The binder covers a stretch of β-sheet and its adjoining loops on the bacterial acyl-coenzyme A thioesterase PaaI, a surface where hydrophobic side chains lie among polar and charged ones. It is a 73-residue minibinder that meets this surface with three strands and a helix. All structures here, and all gains, losses and ties in binding, are computed estimates rather than measurements.

Target sequence: MHEKYIINLFNNCEVGRLLGIELCDLREGFAKGKLTIKKKHTNIFGTVHGGILFTLADHVGGACGNTLGKKSLLVESAIQYIKAVNEGDTVLAEAAVSHRGKKIGRIDIRIYRENMEIVALMHMIFYIGSDDHCPETD

Starting design: SDLDGYVFDVSIERIEDDYVVLVRVYDEDGNYVVADALAYDEPPTDEDIDEAVEEAEDVLEDKLEILRRYRRN

Backbone model:
């Protein structure tokens, strides 16, 4: 809806700031973000914790979903880790709407290194609720 | 693409006034691979459930093509 507003909102989210996630592009049905892996994101071996990649994907996927302008409820998500990511790597997450029905939306997210190597794939399934018509009365 | 050995686990959840048919797909080793869902405004029929499973099969085939390209299981 308002790309700059959503970018500002997500860049000021405490989780994103704590981890250093930066949302760098936003259009209807699309979002892109990045994260440079620092020591605080890694285990004792210098490999990124999987939860960090999940959080990056979830954050960027949430921004993507918000471009659709309706309240939504996450129904299901899962991530598949394909390649290791280490301290010093910069990774990018791209989220795109892969399906939008009246009540169900699907967003696919891929995380890749700057050299375009895919390191993780995630999907998110949302239920798209009524945005303004059904008061909770009754 | 050979879908033998995959398990399609169907669950139905009521969300607001809709019935959401969620299909989770597991490989023969029990690993969760992919999911898909459809929503219906009335209790889903057997045909509706078949539709949701067929859509999940399409999503699975797409996912398997991606995974084969990157040489991951």
């Amino acid at each position: 809806m308002h790309e700059k507003y959503i970018i500002n909102l997500f860049n000021n989210c405490e989780v994103g700031r704590l981890l250093g996630i930066e949302l760098c592009d936003l259009r209807e049905g699309f979002a892109k973000g990045k994260l440079t892996i620092k020591k605080k994101h890694t285990n004792i071996f210098g490999t990124v914790h999987g939860g960090i990649l999940f959080t990056l994907a979830d954050h960027v996927g949430g921004a993507c979903g918000n471009t659709l302008g309706k309240k939504s409820l996450l129904v299901e998500s899962a991530i598949q880790y394909i390649k290791a990511v280490n301290e010093g790597d910069t990774v990018l997450a791209e989220a795109a709407v892969s399906h939008r029905g009246k009540k169900i939306g699907r967003i696919d997210i891929r995380i890749y290194r700057e050299n375009m190597e895919i390191v993780a794939l995630m999907h998110m399934i949302f239920y798209i609720g009524s945005d303004d018509h059904c008061p909770e009365t009754d | 693409s050979d879908l033998d050995g995959y398990v399609f686990d169907v669950s139905i959840e009521r969300i607001e006034d809709d019935y959401v048919v969620l299909v989770r797909v597991y490989d023969e080793d029990g690993n969760y691979v992919v999911a898909d869902a459809l929503a219906y405004d009335e209790p889903p029929t057997d045909e509706d459930i078949d539709e949701a499973v067929e859509e999940a099969e399409d999503v699975l085939e797409d996912k398997l093509e991606i995974l084969r390209r990157y040489r991951r299981n």

## Variant 1: E16H and K63H

Under E16H and K63H, predicted binding is essentially unaffected. In a binder loop, H16 still touches the target's Y127 but loses the glutamate's hydrogen bonds to that tyrosine and the S130 backbone. On the helix, H63 stays against the target's L121 and adds a hydrogen bond to its Q80. Loss and gain may offset each other. The starting design stays.

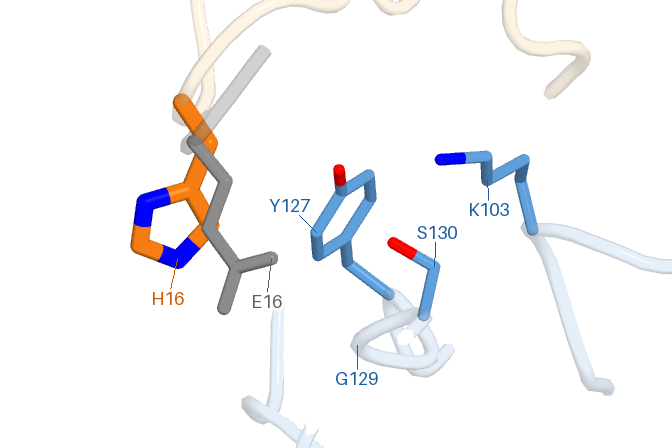
E16H near the target's K103, Y127, G129 and S130, with the old side chain gray, the new one orange and target residues blue. The close-ups each come from a single predicted structure, whose polar contacts are dashed; the text counts only contacts that most of the models share.

## Variant 2: I15Y and V25I

The I15Y and V25I variant's predicted affinity is higher than the starting design's. On the first strand, Y15 keeps the isoleucine's contact and backbone hydrogen bond with the target's Y127 and also reaches its L73 and V75. Position 25 makes no lasting contact either way, so the larger ring covering this hydrophobic patch is the likelier cause, though it is not tested alone. Both mutations are carried forward.

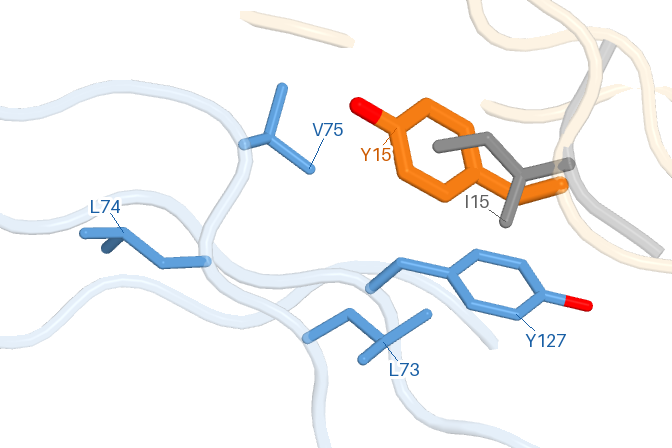
I15Y beside the target's L73, L74, V75 and Y127.

## Variant 3: D2N and K63M

Modelled binding under D2N and K63M is improved. In the best design so far, K63 hydrogen-bonds to the target's Q80; methionine instead rests against its H123. A flexible, uncharged chain may suit this part of the sheet better, although a contribution from D2N, which makes no stable contact, cannot be excluded. Both are kept.

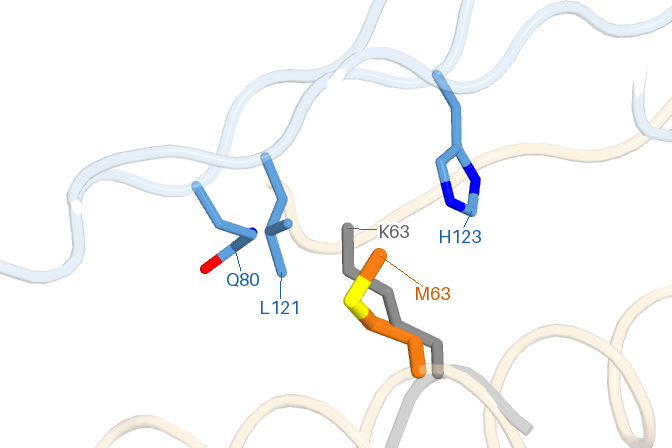
K63M with the target's Q80, L121 and H123.

## Variant 4: D18E and R71Q

The short version for D18E and R71Q: much worse binding is expected. On the second strand, E18 remains against the target's K103 and Y127 but loses the salt bridge to the first and the hydrogen bond to the second. The charge is unchanged, which suggests that length matters. Q71 also loses the arginine's hydrogen bond to the target's Q80, so the blame may be shared. Neither is kept.

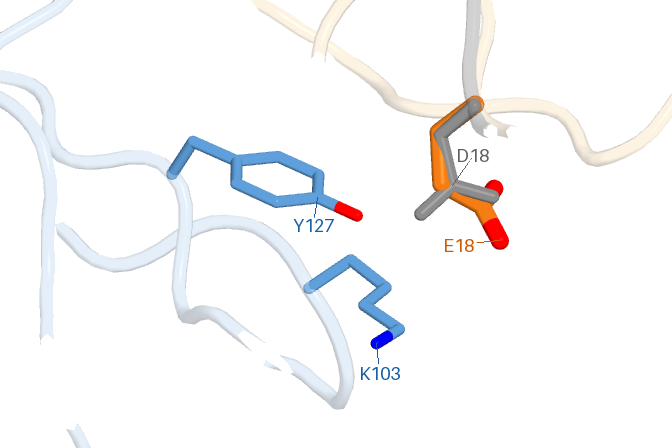
D18E beside the target's K103 and Y127.

## Variant 5: R72G

Introduced into this binder, R72G is predicted to be a neutral change. Neither residue engages the target steadily from this position near the binder's end, which probably explains the tolerance. The best design so far keeps R72.

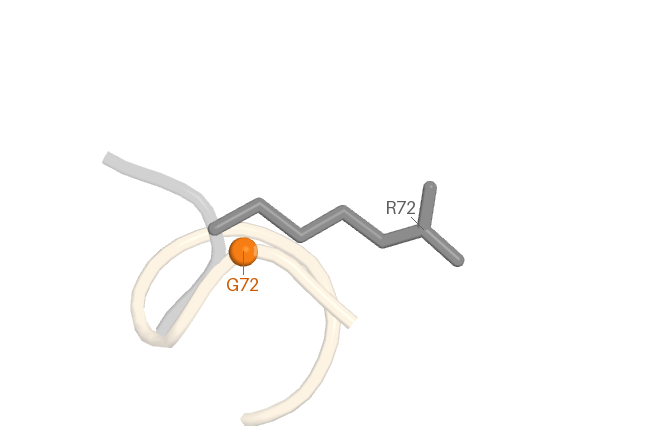
R72G, with no target residue near enough to draw.

## Variant 6: Y15I and V34A

Under Y15I and V34A, computed binding is far worse. Isoleucine at 15 retains the target's L73 and Y127 but no longer reaches its V75. On the third strand, A34 only grazes the target's H123, where valine made firm contact. The binder's E16 also loses its hold on the target's G129 and S130. Both smaller side chains plausibly loosen the fit, and both are dropped.

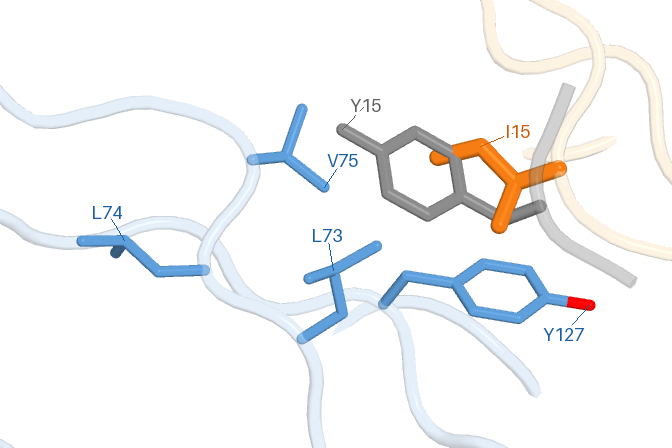
Y15I with the target's L73, L74, V75 and Y127.

## Variant 7: E47D

The E47D variant's predicted affinity is about the same as that of the best design so far. This helix position keeps its charge and has no persistent target contact before or after, so there seems little to disturb. E47 stays.

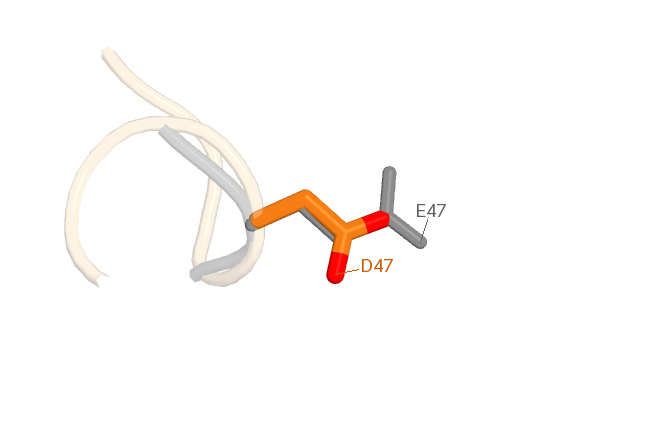
E47D, with no target residue close enough to show.

## Variant 8: L67Q

Predicted binding under L67Q is severely impaired. Leucine on the helix lies against the target's Q80 and I82, whereas glutamine only brushes its Q80 and L121. The binder's M63 and Y70 also lose contact with the target's H123 and L121, respectively, and gains elsewhere do not compensate. This lone mutation suggests that the helix needs a hydrophobic anchor here. L67 stays.

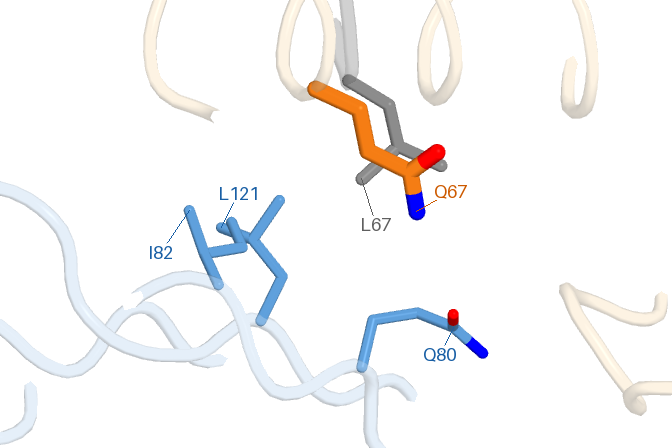
L67Q near the target's Q80, I82 and L121.

## Variant 9: I66L

The short version for I66L: better binding is predicted. Isoleucine hardly reaches the target's L121, while leucine settles against it, as the binder's M63 now does too. Moving the branch point farther from the backbone seems to improve the fit, even though the binder's V34 and A39 give up contact with the target's H123 and K103. I66L is carried forward.

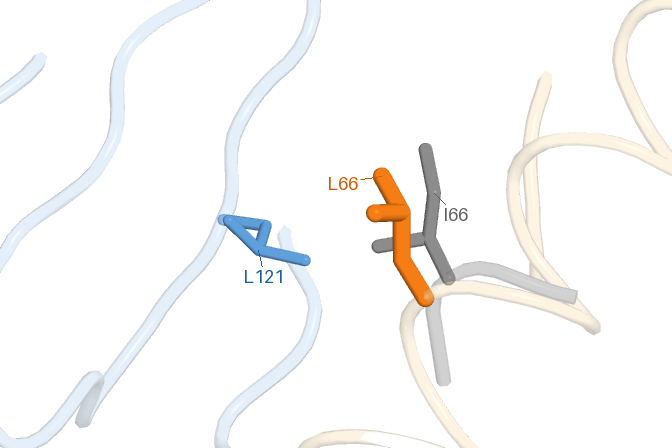
I66L beside the target's L121.

## Variant 10: E16L and R71V

Introduced together, E16L and R71V are a large setback for predicted binding. L16 touches the target's Y127 but loses the glutamate's hydrogen bonds to Y127 and S130 and its contact with G129. The binder's position 71 is marginal before and after. The lost polar bonds may matter, but variant 1 tolerates a similar loss, so the contacts do not fully explain the drop. Neither mutation is kept.

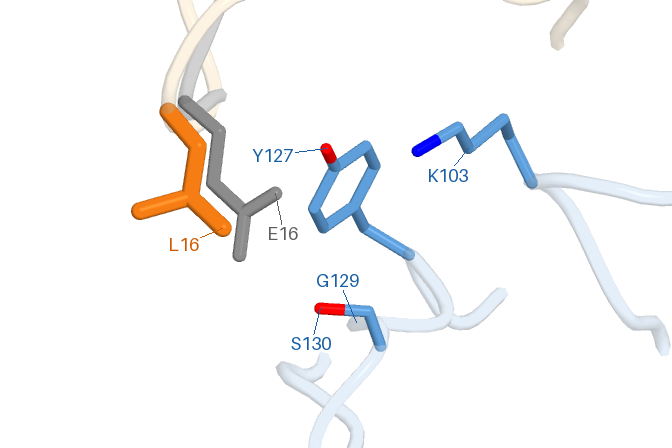
E16L with the target's K103, Y127, G129 and S130.

## Variant 11: L38M and Y70V

Under L38M and Y70V, modelled binding is worse. Either residue at 38 only skims the target's I104. On the helix, Y70 spans the target's I82, I118 and L121, but valine falls short of L121, and the binder's M63 and L67 lose some contact too. Thinner hydrophobic coverage is a plausible cause. Both mutations are dropped.

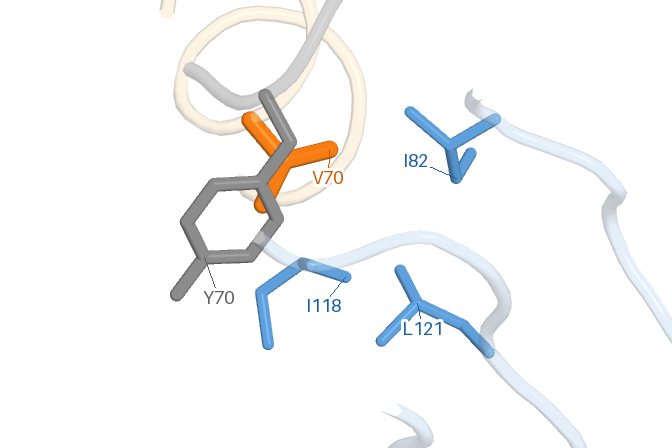
Y70V near the target's I82, I118 and L121.

## Variant 12: D18K and L67Q

The D18K and L67Q variant's computed affinity is far lower than that of the best design so far. K18 puts a positive charge beside the target's K103, losing that salt bridge and the hydrogen bond to its Y127. Q67 hydrogen-bonds to the target's Q80 but leaves its I82. Since L67Q is damaging alone, the cost of D18K is uncertain. Neither is kept.

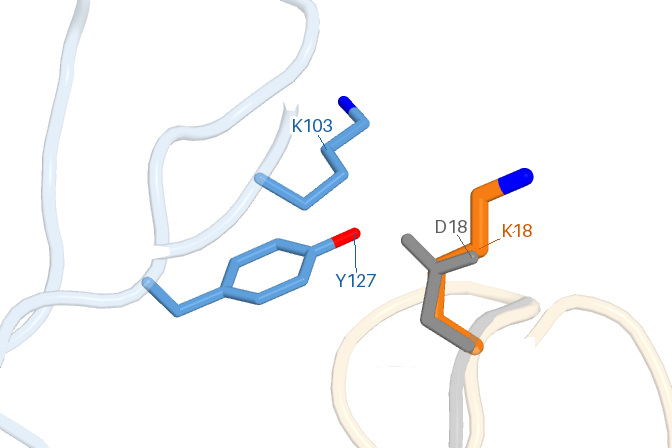
D18K beside the target's K103 and Y127.

## Variant 13: D36F and Y70M

Predicted binding under D36F and Y70M is greatly impaired. D36 scarcely meets the target's I125, while phenylalanine gains contact with its H99 and R106. M70 keeps the target's I118 but gives up its I82 and L121, and the binder's L22, A39 and M63 also lose contacts. Removing the tyrosine ring, adding bulk to the third strand, or both may unsettle the fit. Both are discarded.

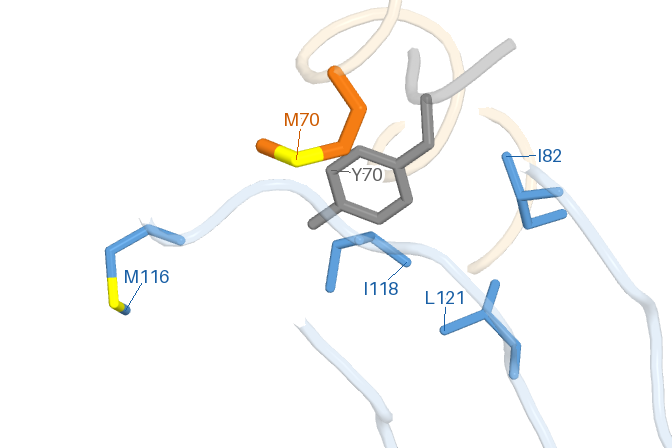
Y70M with the target's I82, M116, I118 and L121.

## Variant 14: A39L

The short version for A39L: much weaker binding is predicted. Alanine on the third strand touches the target's I104, and leucine extends to its K103 and Y127 as well. However, the binder's D18 loses its close packing with that lysine, and E16 and M63 lose contact with the target's G129 and L121. The larger side chain may crowd its neighbours, despite making more contact itself. A39 stays.

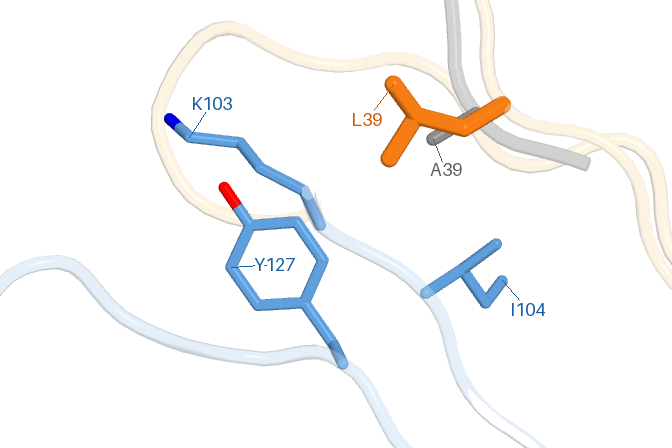
A39L near the target's K103, I104 and Y127.

## Variant 15: A37Y and V59L

Introduced into this binder, A37Y and V59L are a major setback for predicted binding. Beforehand, A37 lightly touches the target's I104 and I125, and V59 its R106 and H123. The variant cannot be placed reliably on the target, so its contacts are unknown. There may simply be too little room for the added bulk. Neither mutation is kept.

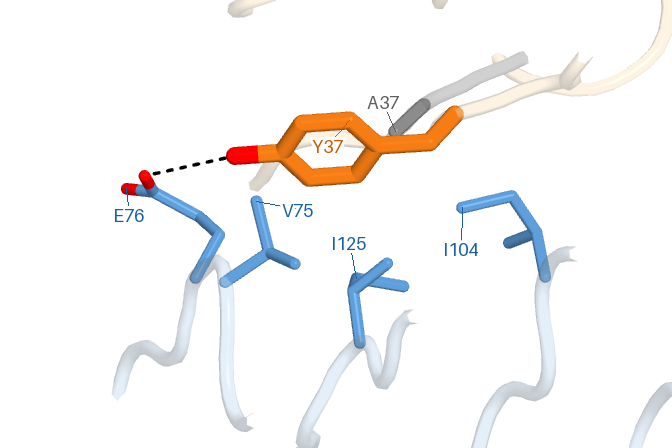
A37Y with the target's V75, E76, I104 and I125.

## Variant 16: A35R and L67S

Under A35R and L67S, binding is predicted to be far worse. A35 sits just within reach of the target's E76, A78 and I125, and L67 rests on its Q80 and I82. Again, no trustworthy bound arrangement emerges. Serine removes the apparent anchor at 67, and arginine may be too large at 35, but their effects cannot be separated. Both are dropped.

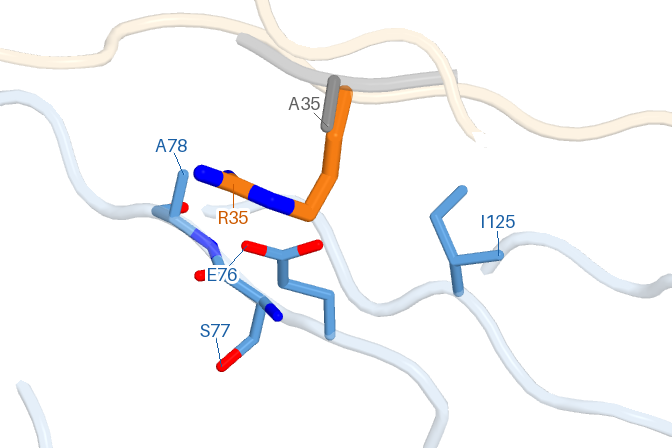
A35R near the target's E76, S77, A78 and I125.

## The resulting design

The best design overall is variant 9, carrying D2N, I15Y, V25I, K63M and I66L. It is predicted to bind far better than the starting design, and its interface is modelled with confidence.

Final sequence: SNLDGYVFDVSIERYEDDYVVLVRIYDEDGNYVVADALAYDEPPTDEDIDEAVEEAEDVLEDMLELLRRYRRN

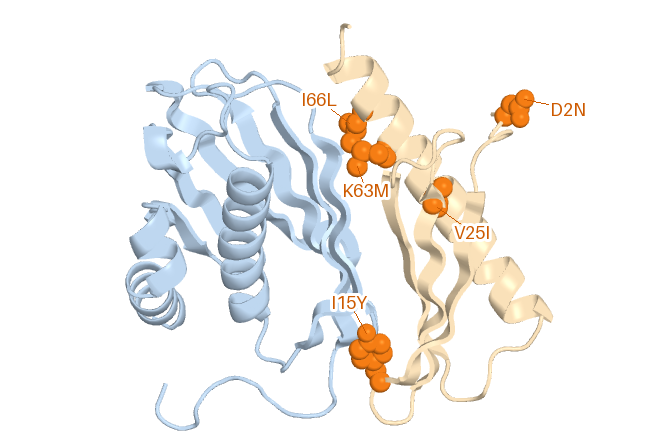
The final complex, with the target pale blue, the binder pale orange and side chains that differ from the start as orange spheres.

## What this target wants from a binder

On the binder's strands and nearby loops, the predictions favor a large aromatic residue at 15, covering the target's L73, V75 and Y127, alongside acidic ones. D18 has the length and charge to bond with the target's K103 and Y127. E16 bonds with its Y127 and S130, though the evidence for needing glutamate is mixed. The binder's V20 and L22 cover the target's I104 and V75, R24 and Y32 bond to its E76, and backbone hydrogen bonds link Y32 and V33 to its Q80; these positions are untested.

On the helix, the predictions favor a hydrophobic face of M63, L66, L67 and Y70 over the target's Q80, I82, I118, L121 and H123. The leucines at 66 and 67 have the most direct support, each from a single mutation.

The predictions argue against polar residues at 67, smaller side chains at 70 and bulk at 39. Paired mutations suggest, less firmly, keeping valine at 34 and alanine at 35 and 37. The changes tried away from the interface at 47 and 72 bring no predicted gain.